User: This site poses a chemical problem: a nonpolar strand surface, which wants greasy side chains, edged by loops carrying charge, which want polar partners. How might a nanobody satisfy both? The target is an SH3 domain-containing protein from Paracoccus tegillarcae, perhaps only one domain of it. The sequences are:
Target: MRRAHVSALLALTIATGCAAGSGAVVKGAGSDDLLKLRGGPGLDQEIIIGLPDGARLTRQNCVTNNGKVWCWVFLTEKPSVSGYVSADYLAHR
Starting nanobody: QVQLQESGGGLVQPGGSLRLSCAASGTSLVYLQVGWYRQAPGKERELVASIFKGGVTFYAESVEGRFTISRDNVKNTLYLQMNSLKPEDTAMYYCRDLFSDSWGQGTQVTVSS

A model of the two together, with the target as the first chain:
């Protein structure tokens, strides 16, 4: 809906989390660093906002890019803020 | 490009309150992700509170419920209201654009009986 056009072979992406999104929290970013919420699944993708440790997210579908897992998330407190984050920094439950 | 100046630190007794201010110039705070860090002697700096574009706030667990970050867009000023202060809140406090490489001089908060 608010994504730039990309050749949409994303239909290949298997939605392993097709249930309603699961609760997640940012963990491991460090005391003065931030997990970057990005417009796409990769370190070369535009940074939208930085998320500190403890930020509460609702996690949805994840994809693998270059051996790293990226999940589409939104801020639980403000769902209009959404994007991709590295799954390495998400704690479940 | 943005310039931030901290003020409002001081000496306060445990249980007291203090409000820190951070005057911004060069750009409007509404376009930034800004926040407060603190550093106690011998410890690493830590993010205390931040405010995102669109007004969503985050707090370190140690200050949640006691500290409130806010932004006055008319005065282009970031605030940190600190209530129920404890000795462990003693630190140098810095306001910062969270994506900046630079640190100001900070403002000292000392909580001591």
């Amino acid at each position: 809906m608010r994504r730039a056009h990309v050749s949409a072979l994303l239909a290949l992406t298997i939605a392993t989390g097709c249930a309603a999104g699961s609760g997640a929290v940012v963990k491991g970013a460090g005391s003065d660093d931030l997990l970057k919420l990005r417009g796409g699944p990769g370190l070369d993708q535009e940074i939208i906002i930085g998320l500190p440790d403890g930020a509460r997210l609702t996690r949805q579908n994840c994809v693998t890019n270059n051996g790293k897992v990226w999940c589409w998330v939104f801020l639980t407190e403000k769902p209009s803020v959404s994007g991709y984050v590295s799954a390495d920094y998400l704690a479940h439950r | 490009q943005v310039q931030l100046q901290e003020s409002g630190g001081g000496l306060v007794q445990p249980g007291g309150s203090l409000r820190l201010s951070c005057a911004a110039s060069g750009t409007s705070l509404v376009y930034l992700q800004v926040g407060w860090y603190r550093q106690a002697p011998g410890k690493e700096r830590e993010l205390v509170a931040s405010i995102f574009k669109g007004g969503v706030t985050f707090y370190a667990e140690s200050v949640e419920g006691r500290f409130t970050i806010s932004r006055d867009n008319v005065k282009n000023t970031l605030y940190l209201q600190m209530n129920s202060l404890k000795p462990e809140d003693t630190a140098m406090y810095y306001c910062r654009d969270l994506f900046s490489d630079s640190w100001g001089q900070g403002t000292q908060v000392t909580v001591s009986s």

Expert: The target's I48, I49, L51, A55 and L75 line the strands, with I47, P52 and V81 in nearby loops. Charge comes from the target's D32, D33, K36 and K78. A binder must cover the first group without stranding the second. All complexes here are modeled, and every binding outcome is a prediction from those models, not a measurement. Residues are numbered sequentially along each chain, not by an antibody scheme. The starting nanobody is the first reference, and the model finds no reliable placement for it.

User: Take S50K/F99M first, in CDR2 and CDR3. What does this variant do?

Expert: With the reference unplaced, neither S50 nor F99 has a dependable contact to lose. The variant is expected to reduce affinity, so the reference stays. K50 and M99 have no reliable contacts either, and the models give no reason for the drop.

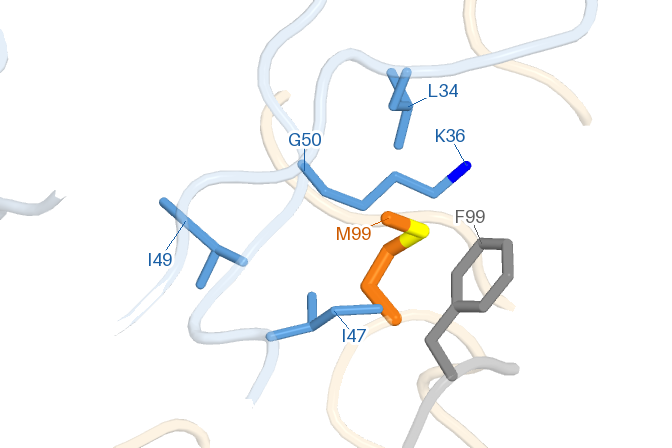
Close-up of F99M near target residues L34, K36, I47, I49 and G50, with the old binder laid onto the new pose; the old side chain is gray, the new one orange and the target's residues blue. Throughout, dashed lines are the polar contacts of just the one model drawn; the text counts only contacts that most of the models share.

User: What about L98W/S100A, both in CDR3?

Expert: L98 and S100 also start without dependable contacts. This variant is expected to enhance affinity, and it becomes the reference. The complex now has a confident placement: W98 packs against the target's L34, K36, I47, I49 and G50, while A100 makes no steady contact. Tryptophan's large aromatic surface probably suits this nonpolar patch, though the two mutations are not tested apart.

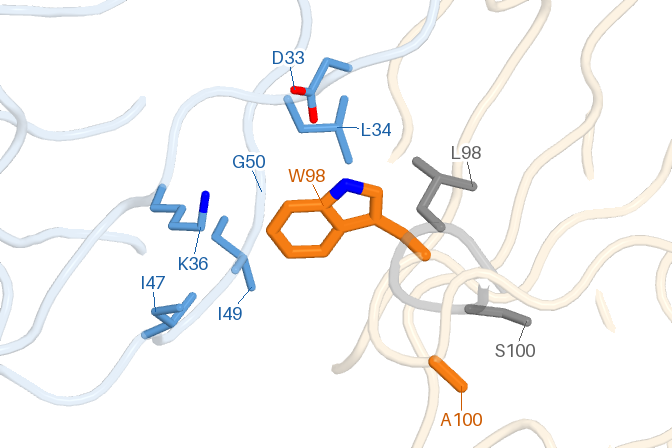
Close-up of L98W and S100A with target residues D33, L34, K36, I47, I49 and G50.

User: Next, F52W/F58I in CDR2. Both stay nonpolar.

Expert: In the reference, F52 packs on the target's I49, and F58 covers L51, P52, A55 and L75. The pair is expected to reduce affinity greatly, so the reference is unchanged. The confident placement disappears, and with it any readable contacts. Greasiness is kept, so size or shape may matter: a bulkier ring at 52, or no ring at 58. The pair cannot say which.

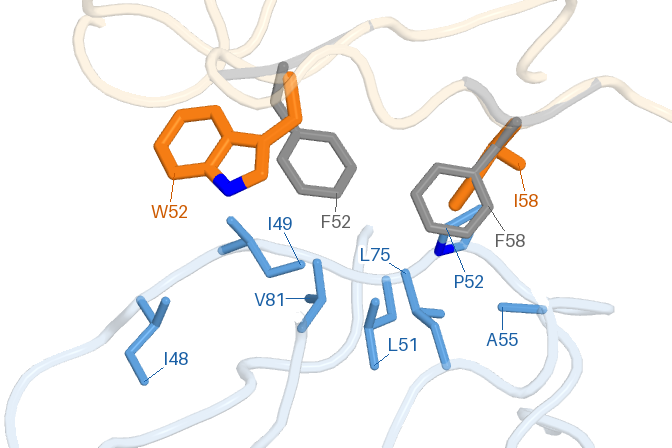
Close-up of F52W and F58I with target residues I48, I49, L51, P52, A55, L75 and V81, the variant laid onto the earlier design's pose.

User: And Q33Y/F52Y, which joins CDR1 to CDR2?

Expert: Q33's side chain hydrogen-bonds to the backbone of the target's G50 and packs on that glycine; F52 touches I49. A large reduction in affinity is expected, and the reference stays. The model cannot place this variant reliably. Tyrosine is bulkier than glutamine at 33 and adds a polar hydroxyl at 52; either might disturb the fit.

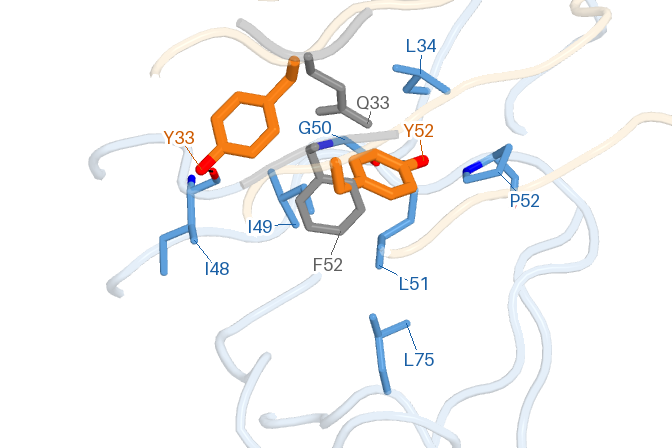
Close-up of Q33Y and F52Y with target residues L34, I48, I49, G50, L51, P52 and L75.

User: Suppose position 33 becomes tryptophan instead, in Q33W/W98Y.

Expert: That replaces the side chain bonded to G50's backbone and the tryptophan lying across L34, K36, I47, I49 and G50. Affinity is expected to fall greatly, and the reference holds. No trustworthy contacts remain. Tyrosine offers less nonpolar surface than tryptophan, and tryptophan is much larger than glutamine, so either change could contribute.

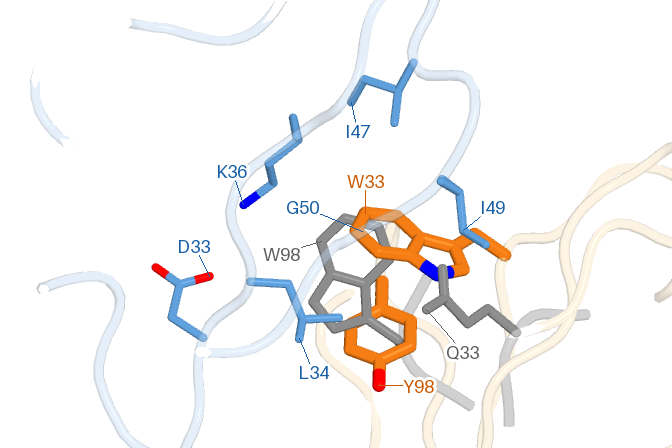
Close-up of Q33W and W98Y with target residues D33, L34, K36, I47, I49 and G50.

User: Now F52P/R96K. Lysine at least keeps the positive charge.

Expert: R96, in CDR3, uses its side chain to hydrogen-bond to the backbone of the target's D32, while F52 packs on I49. The variant is expected to reduce affinity greatly; the reference remains. Its placement is no longer reliable. Proline removes the aromatic ring and stiffens the loop, which may hurt, but a fault in R96K cannot be excluded.

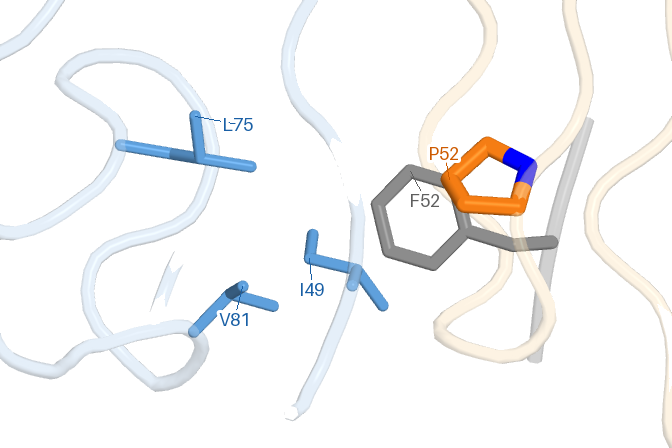
Close-up of F52P with target residues I49, L75 and V81.

User: What does F52Y/V56K do within CDR2?

Expert: F52 sits on I49, and V56 packs against the target's K78. Again the expectation is a large reduction in affinity, with no change of reference. The model finds no dependable pose. K56 would bring a positive charge towards K78, so repulsion is a plausible cause, alongside the added hydroxyl at 52.

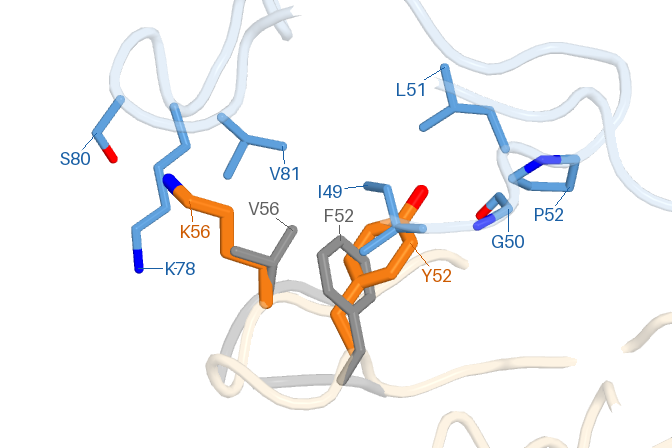
Close-up of F52Y and V56K with target residues I49, G50, L51, P52, K78, S80 and V81, the variant laid onto the earlier design's pose.

User: V34I/G55D changes one residue in CDR1 and one in CDR2. What do they touch?

Expert: Neither V34 nor G55 has a steady target contact. Even so, the variant is expected to enhance affinity greatly, and it becomes the reference. I34 and D55 make no steady contact either. Elsewhere, the binder's R45 now packs on D32 and its F99 on I47. Any benefit from the mutations would therefore be indirect, and the contacts don't show how it arises.

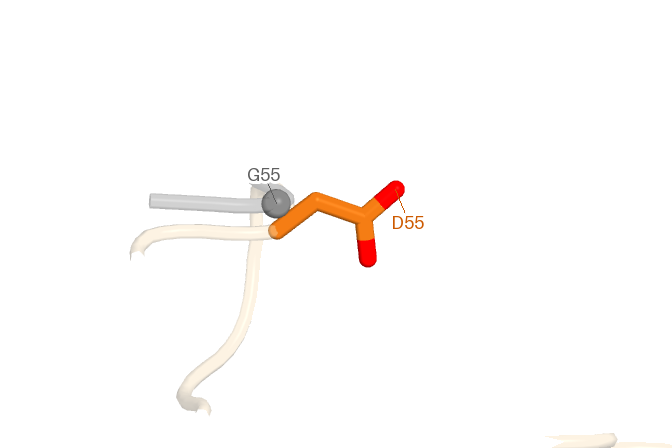
Close-up of G55D, with no target residue close enough to be drawn.

User: On that reference, how about G54R/R96F?

Expert: G54's backbone hydrogen-bonds to the target's K78, and R96's side chain to the backbone of D32. Affinity is expected to drop greatly, leaving the reference in place. The confident pose is lost. Charge offers a likely reason: R54 brings a positive group near K78, while F96 removes one near D32 along with its hydrogen bond.

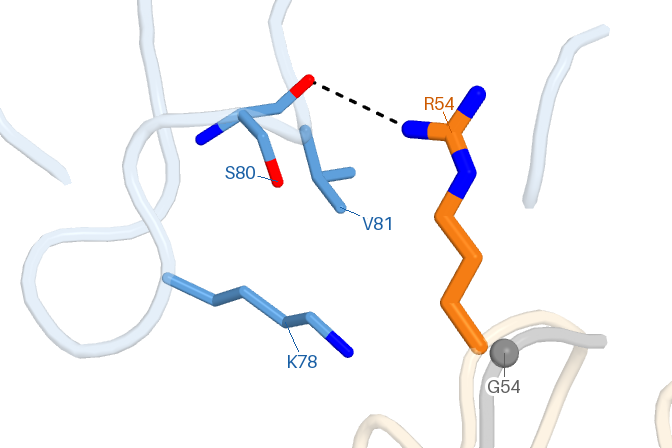
Close-up of G54R with target residues K78, S80 and V81.

User: Then Q33P/W98Q, returning to CDR1 and CDR3?

Expert: Q33 still bonds to G50's backbone. W98 now hydrogen-bonds to the target's D33 as well as packing on L34, K36, I47 and G50. The variant is expected to reduce affinity greatly, so it is not carried forward. Nothing is reliably placed. Proline lacks glutamine's hydrogen-bonding amide, and glutamine lacks tryptophan's broad aromatic surface; both losses may count.

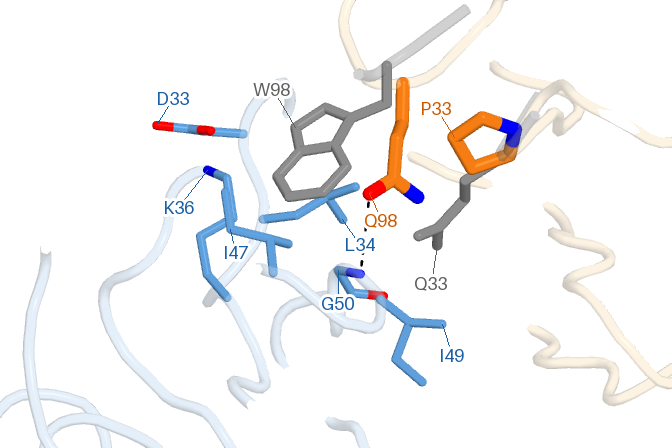
Close-up of Q33P and W98Q with target residues D33, L34, K36, I47, I49 and G50.

User: W98Y/F99W keeps two aromatics side by side. Is that equivalent?

Expert: W98 has the contacts just described, and F99 packs on I47. A large loss of affinity is expected, and the reference stays. This time the pose can be read. Y98 hydrogen-bonds to D33 and K36 but packs only on D33 and L34; W99 packs on K36 and I47. The binder's E64 gains a salt bridge with the target's R56, yet Y37 and R45 lose their packing on D32, and L47 its backbone hydrogen bond with S31. The added polar contacts probably don't repay the lost ones.

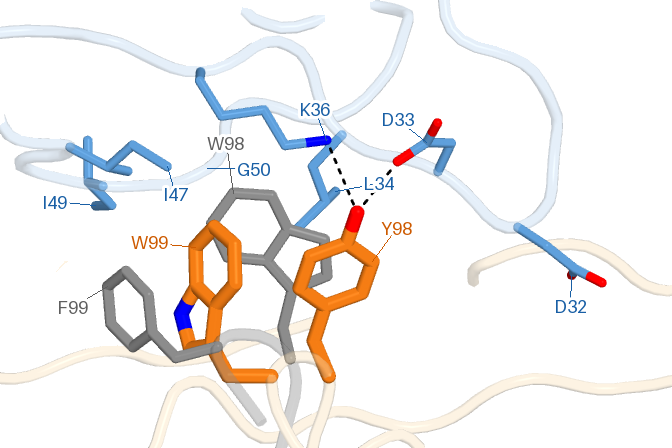
Close-up of W98Y and F99W with target residues D32, D33, L34, K36, I47, I49 and G50.

User: Try V56P/R96N.

Expert: V56 packs on I49 and K78, and R96 holds the backbone of D32. The variant is expected to reduce affinity greatly, and the reference survives. The interface can no longer be modeled with confidence. Asparagine is shorter than arginine and uncharged, a poor replacement beside D32, though proline's rigidity at 56 may be equally to blame.

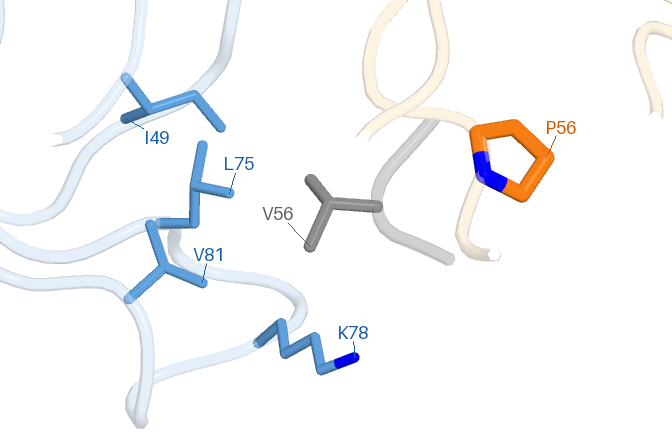
Close-up of V56P with target residues I49, L75, K78 and V81, the variant laid onto the earlier design's pose.

User: F52A/V56I shrinks one CDR2 side chain and enlarges another. What follows?

Expert: F52 packs on I49; V56 touches I49 and K78. The variant is expected to enhance affinity, and it becomes the reference. A52 still packs on I49, while I56 shifts to V81. G54's backbone hydrogen bond to K78 is lost. Isoleucine's extra nonpolar bulk may suit V81, but the gain belongs to the pair.

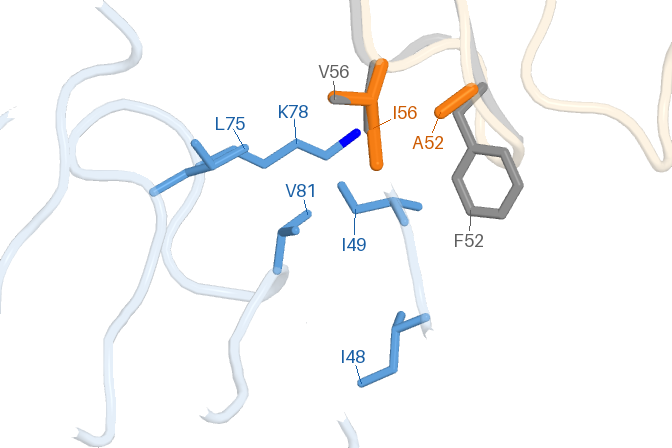
Close-up of F52A and V56I with target residues I48, I49, L75, K78 and V81.

User: With alanine now at 52, consider A52R/F58R.

Expert: A52 touches I49, and F58 packs on I49, L51, P52 and L75. Affinity is expected to fall greatly; the reference stands. No confident placement remains. Two positive charges facing a nonpolar surface are a likely cause.

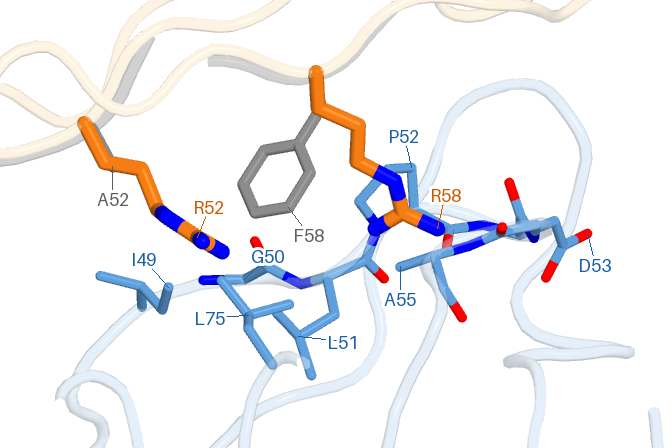
Close-up of A52R and F58R with target residues I49, G50, L51, P52, D53, G54, A55 and L75, the variant laid onto the earlier design's pose.

User: And A52F/W98V, which restores the old phenylalanine?

Expert: A52 packs on I49, and W98 spans L34, K36, I47, I49 and G50 while bonding to D33. A large reduction in affinity is expected, so the reference is kept. F52 still packs on I49, but V98 reaches only L34. F99 gains K36, whereas R45 loses its packing on D32 and R96 its hydrogen bond there. Valine's small surface is the likelier weakness, since F52 keeps its contact.

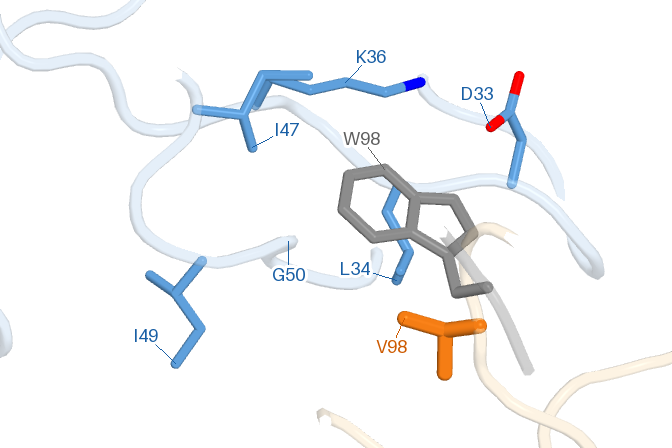
Close-up of W98V with target residues D33, L34, K36, I47, I49 and G50.

User: G54T/I56N makes CDR2 more polar. What happens?

Expert: G54 only grazes K78, and I56 packs on V81. The variant is expected to reduce affinity greatly and is set aside. Its pose is unreliable. Asparagine's polar side chain is probably a poor match for V81, though the added bulk at 54 may matter too.

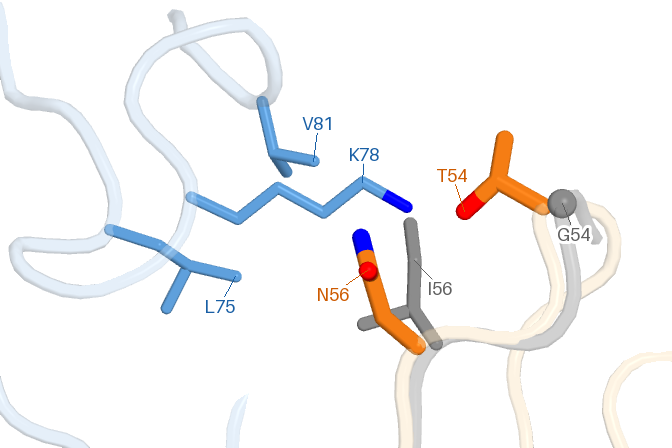
Close-up of G54T and I56N with target residues L75, K78 and V81, the variant laid onto the earlier design's pose.

User: What of F58E/F99L?

Expert: F58 covers I49, L51, P52 and L75; F99 packs on I47. Affinity is expected to suffer a large reduction, and the reference does not move. The modeled interface loses its confidence. A negative charge among those nonpolar residues is the more obvious problem, as leucine at 99 remains nonpolar.

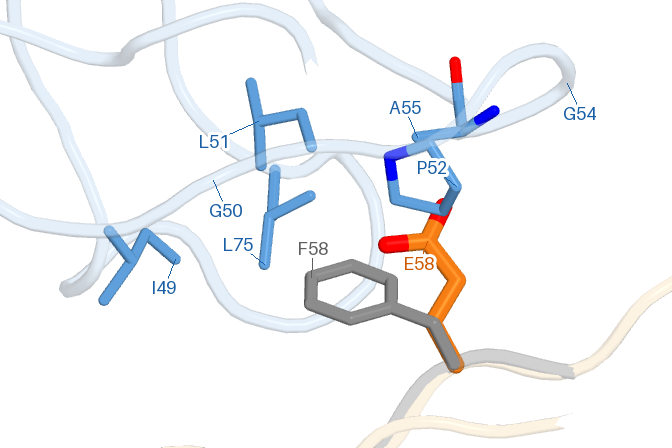
Close-up of F58E with target residues I49, G50, L51, P52, G54, A55 and L75, the variant laid onto the earlier design's pose.

User: A52V/G54Y adds bulk at both positions. Does the target accommodate it?

Expert: A52 packs on I49, and G54 has its marginal contact with K78. The prediction is a large reduction in affinity, so the reference continues. V52 has no steady contact, while Y54 packs on V81 and I56 gains K78. R45 no longer packs on D32. The extra bulk may shift the loop away from its better fit.

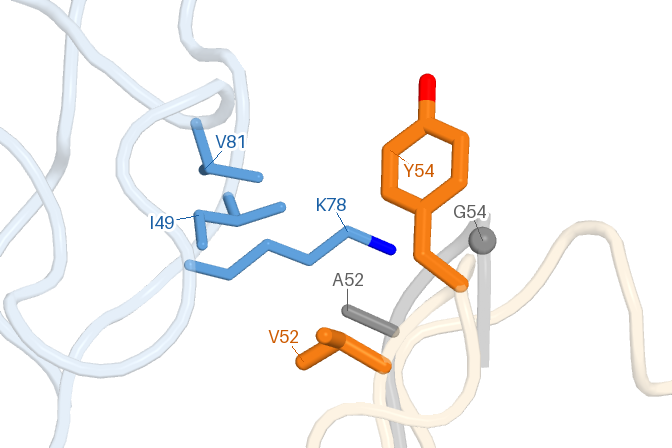
Close-up of A52V and G54Y with target residues I49, K78 and V81.

User: Finally, I56P/F99L?

Expert: I56 packs on V81 and F99 on I47. The variant is expected to reduce affinity, though less drastically than many others, and the reference stays. P56 packs on L75 instead of V81, and L99 keeps I47. G54's backbone regains its hydrogen bond to K78, but R45 loses its packing on D32. Exchanging V81 for L75 may be unfavorable; the pair leaves this open.

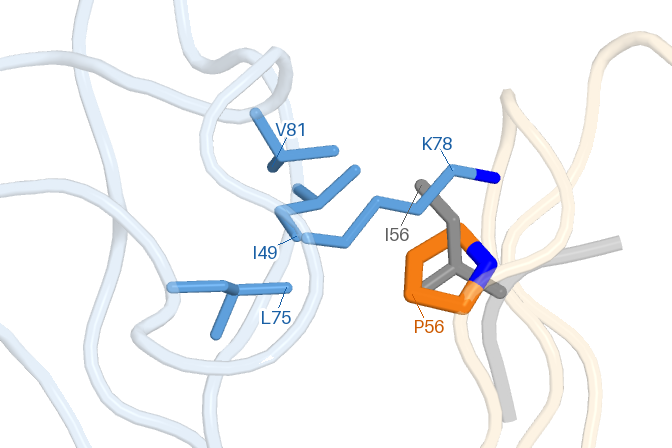
Close-up of I56P with target residues I49, L75, K78 and V81.

User: Which design is best overall, and what does this target want from a binder?

Expert: The best is the F52A/V56I variant, which also carries L98W/S100A and V34I/G55D. It is expected to enhance affinity greatly over the starting nanobody.
Final nanobody: QVQLQESGGGLVQPGGSLRLSCAASGTSLVYLQIGWYRQAPGKERELVASIAKGDITFYAESVEGRFTISRDNVKNTLYLQMNSLKPEDTAMYYCRDWFADSWGQGTQVTVSS

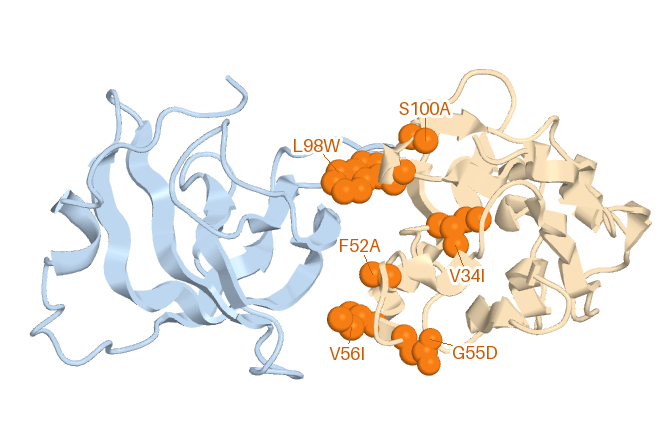
The whole final complex, with the target pale blue, the binder pale orange and the side chains that differ from the start shown as orange spheres.

The predictions favor a nonpolar core with polar contacts at its edge. At 98, they favor tryptophan; tyrosine, glutamine and valine all appear in weaker variants. At 58, phenylalanine covers I49, L51, P52 and L75, and isoleucine, arginine and glutamate all coincide with large losses. Position 56 favors valine or, in the best design, isoleucine; lysine, asparagine and proline fare worse. Position 52 works as phenylalanine or alanine, so contact with I49 doesn't require a large ring. F99 adds packing on I47.

For the edge, keep Q33 for G50's backbone and R96 for D32's backbone: every replacement tried there accompanies a large predicted loss. Framework residues help too: R45 forms a salt bridge with D32, Y37 packs on D32, E44 hydrogen-bonds to S31, and L47 bonds to S31 and packs on P52. None of these four is mutated here, so their importance is only inferred.

Avoid charge against the nonpolar strands, added positive charge near K78, and bulk at G54. These remain cautions, not isolated effects, because every variant changes two residues at once. The gain with V34I/G55D is a reminder that contacts alone don't explain every prediction.